# A nanobody against a plant phosducin domain, change by change

Our starting design was a nanobody of 113 residues, modelled with its three CDR loops and a little of its framework against the target, a phosducin domain-containing protein from land plants. Every structure and outcome here was computed, and none was measured in an assay.

Target sequence: MREATRVVRFGSVVPISGSDFVREVSQAPADVWVVVLLYKDGIQECGILLGCLEELARRYPATKFVKIISTDCIPNYPDRNLPTVLVYNNSAVKATYLGLHQFGLRKCTPEAVALALCQSDPVLT

Starting nanobody: QVQLQESGGGLVQPGGSLRLSCAASGTLVSNRVLGWYRQAPGKERELVASILTARAINYAESVEGRFTISRDNVKNTLYLQMNSLKPEDTAMYYCRDILADSWGQGTQVTVSS

Residues are numbered sequentially along each chain, without an antibody numbering scheme.

In CDR1, N31 rested on the target's A92 and made a backbone-to-backbone hydrogen bond with the strand residue V93. R32 bonded to the backbone of the target's S91, while the binder's V33 and framework L47 covered the target's I74 and P75, respectively.

In CDR2, L52 lay against the target's Y77, L86 and T96, with T53 also on T96 and A56 on L98. The binder's N58 bonded to the target backbone at P75 and N76. From CDR3, L99 nestled among the target's F21, C73 and Y88, and its backbone bonded to S26.

Each trial changed the best design so far, which we'll call the incumbent. All changes were to the binder.

## Trial 1: N31R, L99I and A100R

We begin with N31, beside the target's A92 and V93; L99, among F21, C73 and Y88; and A100, which grazed V22 and S26. Computed binding went down sharply, and the nanobody had no reliable placement. With two added charges and a reshaped hydrophobic side chain arriving together, no single change could be blamed.

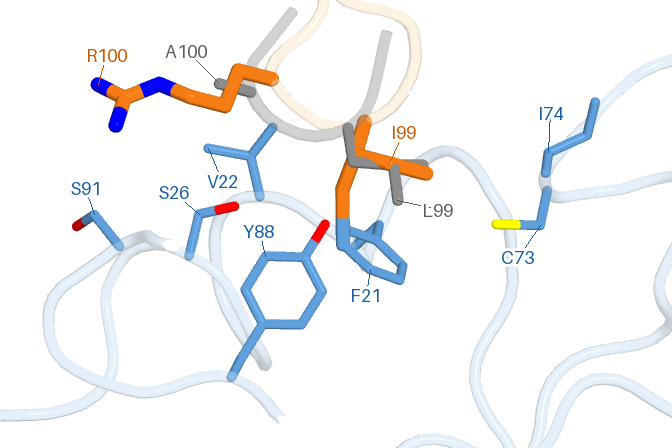
L99I and A100R near the target's F21, V22, S26 and Y88, with old side chains gray, new ones orange and target residues blue. These views use one predicted model apiece and draw its polar contacts as dashes; some don't hold up in repeat predictions, and the text doesn't count them.

## Trial 2: A100R

Here A100, at the fringe of the target's V22 and S26, became arginine on its own. The design ranked far lower, again without a dependable pose. In this background, then, arginine alone could account for the previous loss, though alanine's faint contacts did not reveal why.

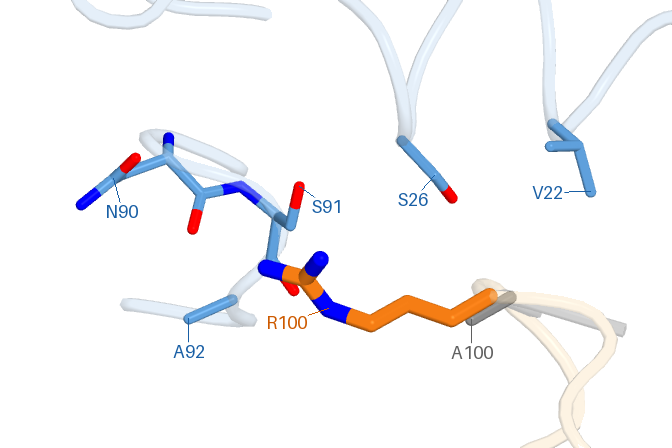
A100R laid onto the earlier design's pose, near the target's V22, S26 and S91.

## Trial 3: R55A and N58D

In CDR2, R55 brushed the target's N81 and L98, and N58 bonded to the backbone of P75 and N76. The pair of changes was predicted to weaken binding greatly, leaving the placement uncertain. Both made the loop more negative, which may have suited this surface poorly, but their effects could not be separated.

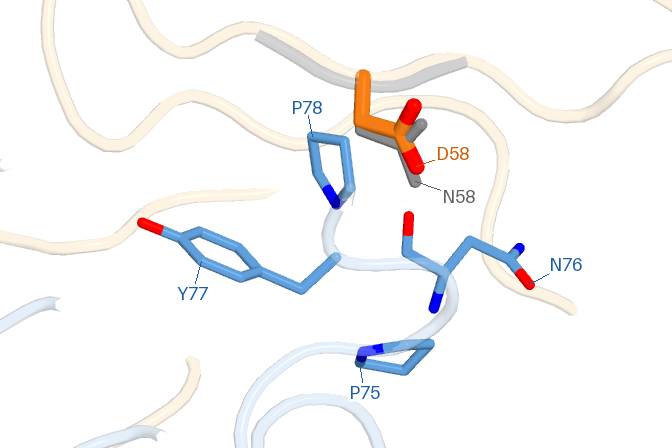
N58D laid onto the earlier design's pose, beside the target's P75, N76, Y77 and P78.

## Trial 4: S50A, L52H and I57L

S50 and I57 only skimmed the target, at I74 and R80 respectively, while L52 sat against Y77, L86 and T96. This variant ranked much lower and found no convincing pose. A polar histidine on a largely hydrophobic patch was a plausible cause, although the other changes may have contributed.

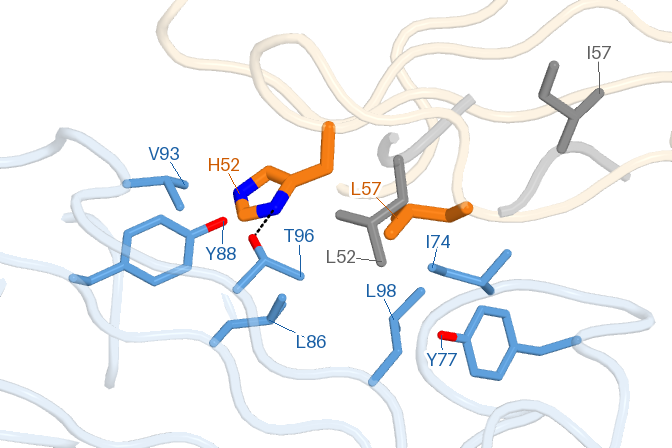
L52H and I57L, with the target's I74, Y77, L86 and T96.

## Trial 5: L52M, N58D and I98Y

Now L52 left its contacts with the target's Y77, L86 and T96 to methionine, and the backbone-binding N58 became aspartate. The binder's I98, just grazing the target's C73, became tyrosine. Computed binding fell steeply, with no trustworthy pose. N58D had now appeared in two heavy losses, making it a suspect without isolating it.

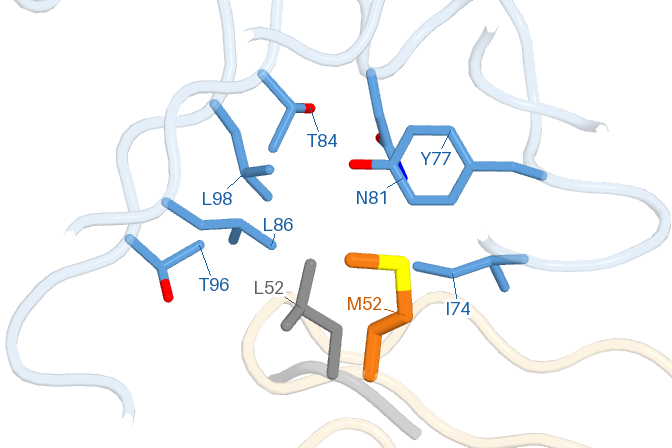
L52M among the target's I74, Y77, L86 and T96.

## Trial 6: N31D and L52W

These changes put a negative charge at N31, beside the target's A92 and V93, and a large ring at L52, over Y77, L86 and T96. The design ranked far below the incumbent and could not be placed with confidence. Tryptophan may have been too bulky, or aspartate unwelcome next to nonpolar side chains.

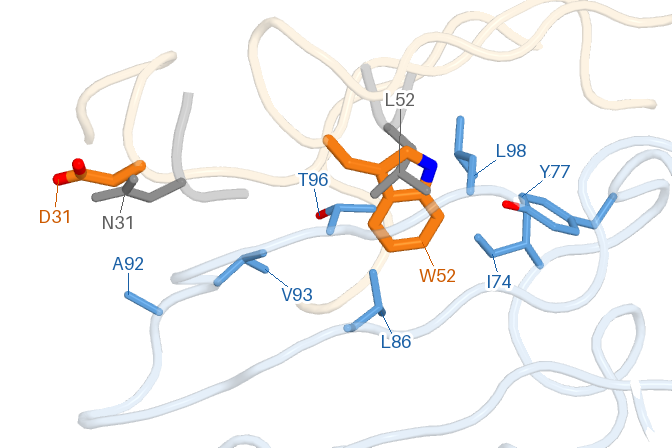
L52W and N31D, with the target's Y77, L86, A92, V93 and T96.

## Trial 7: L52I and L99Y

Next came two leucines: L52, on the target's Y77, L86 and T96, and L99, on F21, C73 and Y88. Computed binding stayed about level, and the incumbent remained.

I52 kept the old contacts and added the target's I74. Y99 lay against F21, V22 and C73 and bonded to the C73 backbone, but gave up Y88 and the bond to S26. Elsewhere, the binder's V33 lost I74, and N58 lost its bonds to the target backbone while gaining contact with Y77. Gains and losses may have cancelled.

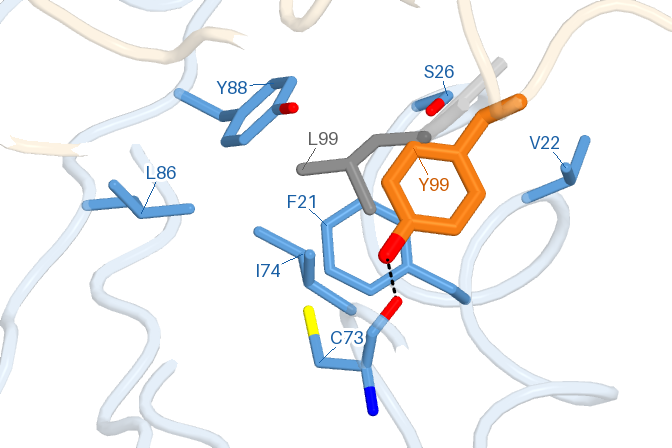
L99Y among the target's F21, V22, S26, C73 and Y88.

## Trial 8: L52I

What about changing only L52, on the target's Y77, L86 and T96? The ranking was essentially unchanged, so leucine stayed. Isoleucine again added I74, and as an equally sized hydrophobic residue it seemed to serve just as well. By comparison, L99Y had apparently been close to neutral in the previous trial.

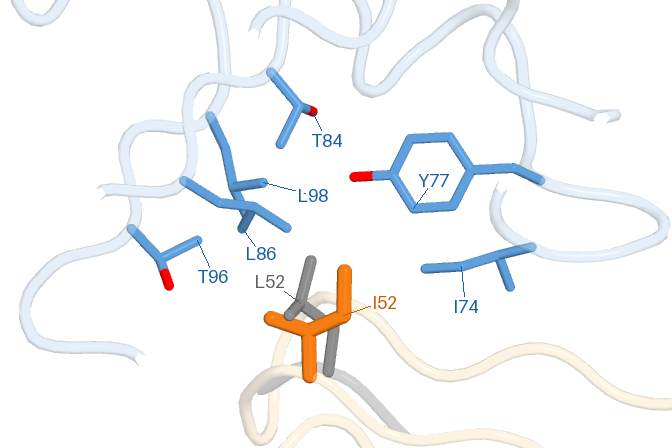
L52I among the target's I74, Y77, L86 and T96.

## Trial 9: R32A

In CDR1, R32 reached out to hydrogen-bond with the backbone of the target's S91. Trimming it to alanine was predicted to strengthen binding, and this design became the incumbent.

A32 made no lasting contact, and the binder's L99 lost the target's C73, so the contacts did not explain the gain. Perhaps holding a long, charged side chain at the interface had cost more than its bond repaid.

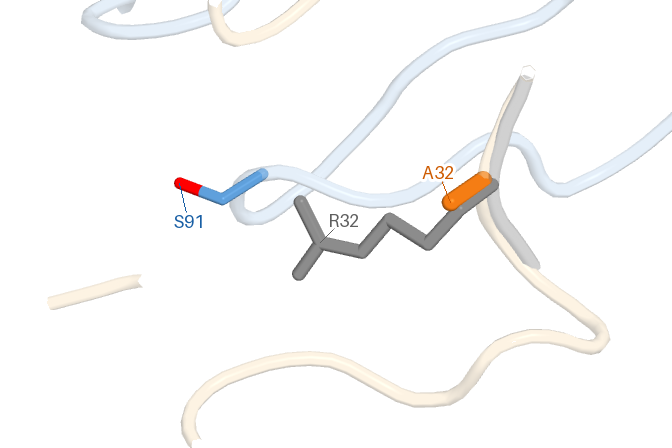
R32A beside the target's S91.

## Trial 10: A56D

With A32 carried forward, we turn to A56, whose methyl group rested on the target's L98. Computed binding dropped a long way, and no reliable pose remained. Aspartate is larger and gives up water reluctantly, so it probably fitted badly against a leucine.

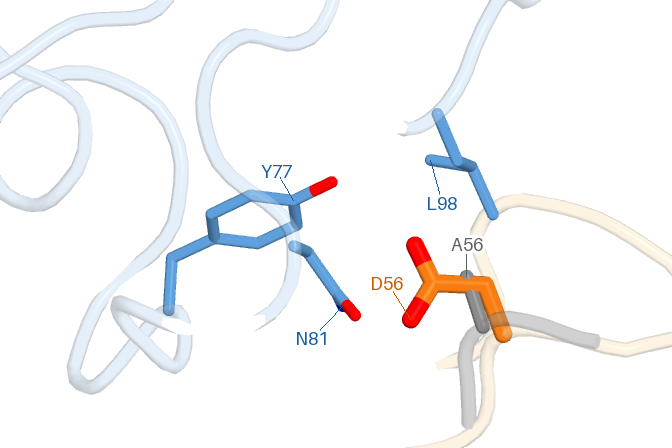
A56D laid onto the earlier design's pose, near the target's Y77, N81 and L98.

## Trial 11: A56Y, N58W and L99Y

Aromatic rings replaced A56, on the target's L98; N58, which by now lay on P78; and L99, on F21 and Y88. The result ranked far lower, with its placement unresolved. Since Y99 had been tolerated earlier, crowding in CDR2 seemed the likelier cause, though that tolerance came in a different background.

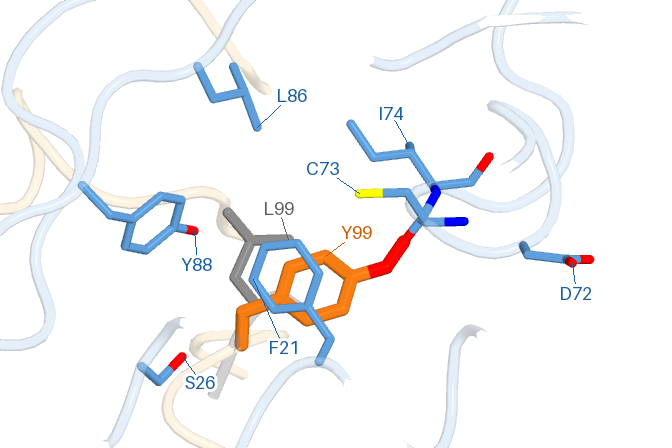
L99Y with the target's F21, S26, C73 and Y88.

## Trial 12: T53N and A100R

T53 lay against the target's T96, and A100 still grazed V22 and S26. Computed binding went up, and both changes entered the incumbent.

N53 only brushed the target's T96 and L98, while R100 lightly touched V22, S26, Y88 and S91. Such faint contacts explained little. Remember that A100R alone had been heavily penalized in the starting design. Its effect appeared to depend on context, perhaps on the removal of R32, which had also reached S91, or on the accompanying T53N.

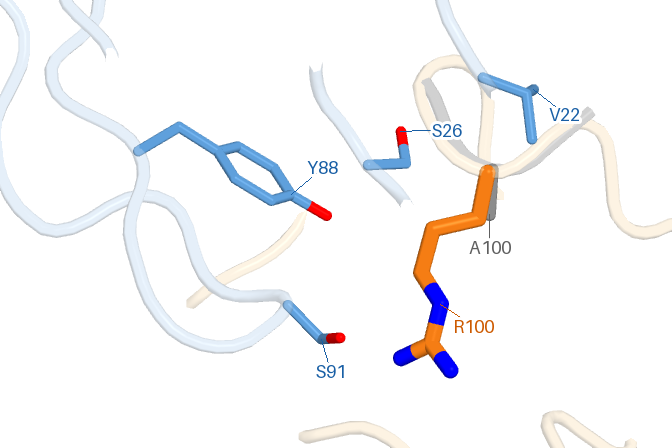
A100R near the target's V22, S26, Y88 and S91.

## Trial 13: N31L, L34M and L52I

N31 sat at the target's A92 and V93, L34 had no steady contact, and L52 now touched I74 and Y77. Together the changes ranked higher, and all were carried forward.

L31 kept the A92 contact and the backbone bond to V93, which needs no particular side chain. M34 stayed clear of the target, and I52 recovered L86 and T96 alongside I74 and Y77. Better hydrophobic coverage was a reasonable explanation, but the credit could not be divided, and L52I alone had been neutral earlier.

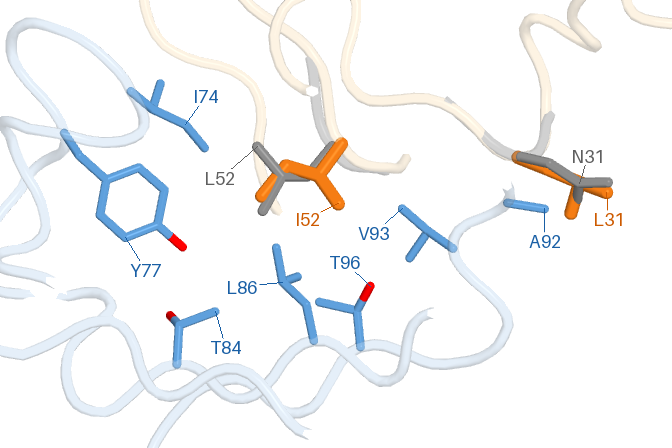
L52I and N31L, with the target's I74, Y77, L86, A92, V93 and T96.

## Trial 14: N53E and D101S

Both of these residues were marginal contacts, N53 with the target's T96 and D101 with V22. Changing them was predicted to weaken binding severely, so the incumbent stood. E53 gained a hydrogen bond to T96, while S101 lost touch with the target. The new bond may not have repaid the cost of placing a charge there, or D101 may have helped shape CDR3.

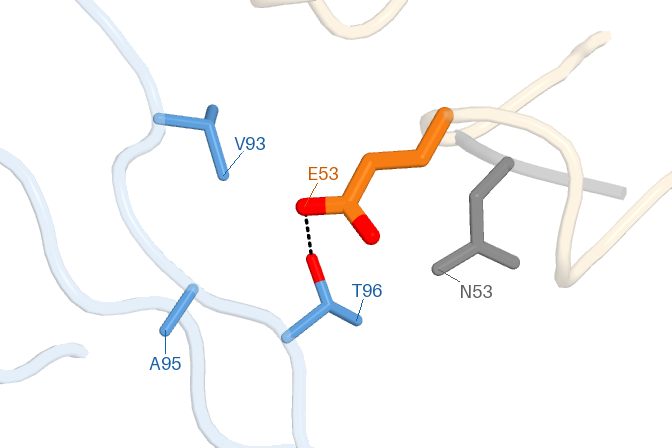
N53E beside the target's V93, A95 and T96.

## Trial 15: N53S

This time N53, lightly touching the target's T96, became serine. The design ranked lower, and asparagine was kept. S53 made no steady contact, so asparagine's extra reach may have helped, although so slight a contact was thin evidence for a mechanism.

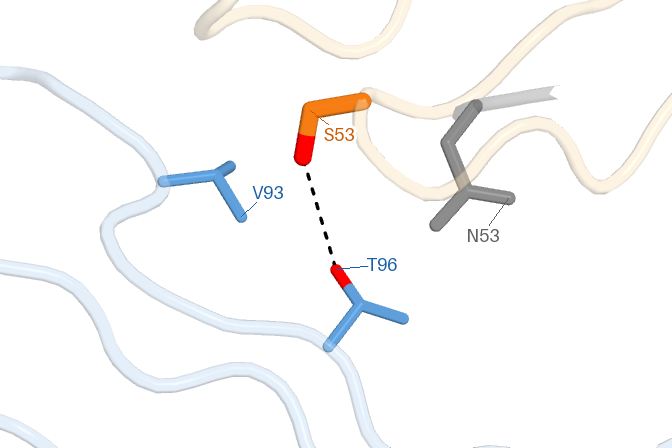
N53S near the target's V93 and T96.

## Trial 16: L99V

L99 lay against the target's F21 and Y88, with its backbone bonded to S26. With valine there, computed binding went down sharply and the pose became unreliable. Valine is shorter and branches next to the backbone, so it probably could not fill the space that leucine, or earlier tyrosine, had reached.

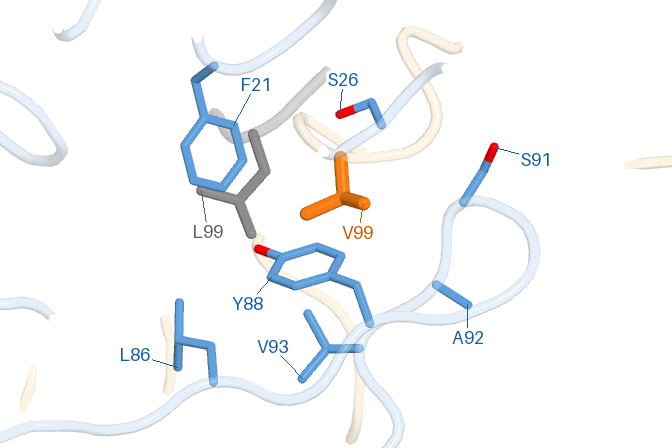
L99V with the target's F21, S26, L86 and Y88.

## The resulting design

The best design came from trial 13 and carried N31L, R32A, L34M, L52I, T53N and A100R. It ranked far higher than the start, with a confidently predicted interface.

Final nanobody: QVQLQESGGGLVQPGGSLRLSCAASGTLVSLAVMGWYRQAPGKERELVASIINARAINYAESVEGRFTISRDNVKNTLYLQMNSLKPEDTAMYYCRDILRDSWGQGTQVTVSS

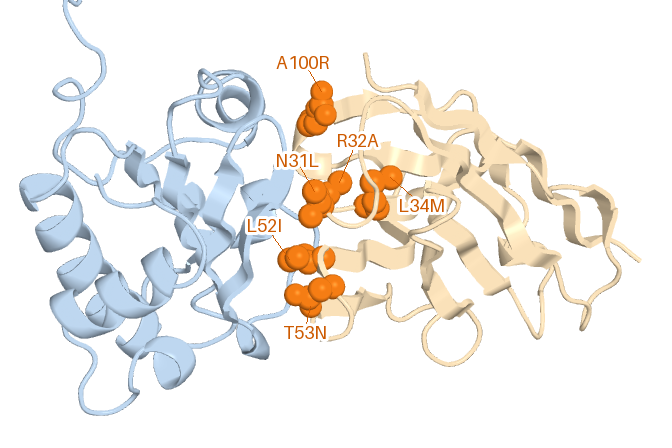
The whole final complex, with the target pale blue, the binder pale orange and side chains that differ from the start as orange spheres.

## What this target wants from a binder

The predictions favored a mostly hydrophobic interface, held by backbone hydrogen bonds from binder position 31 to the target's V93 and from position 99 to S26. Position 99 did best with a side chain long enough to reach the target's F21: leucine served, tyrosine was tolerated once, and valine was strongly disfavored. Position 52 suited isoleucine or leucine over the target's I74, Y77, L86 and T96, and position 31 accommodated leucine against A92.

Around these, the favored design kept a small alanine at 56 against the target's L98, and asparagine at 58 on P78. Its V33 and L47 covered the target's I74 and P75, though neither was varied. At the rim, the predictions preferred alanine to arginine at 32 and asparagine to serine at 53, and accepted arginine at 100 only alongside A32 and N53.

They argued against aspartate at 56 and, less certainly because other changes came along, against charges at 31, acidic residues at 53 or 58, and rings at 52, 56 or 58. Above all, they favored well-fitted nonpolar side chains on this surface, where an extra side-chain hydrogen bond was no guarantee of better computed binding.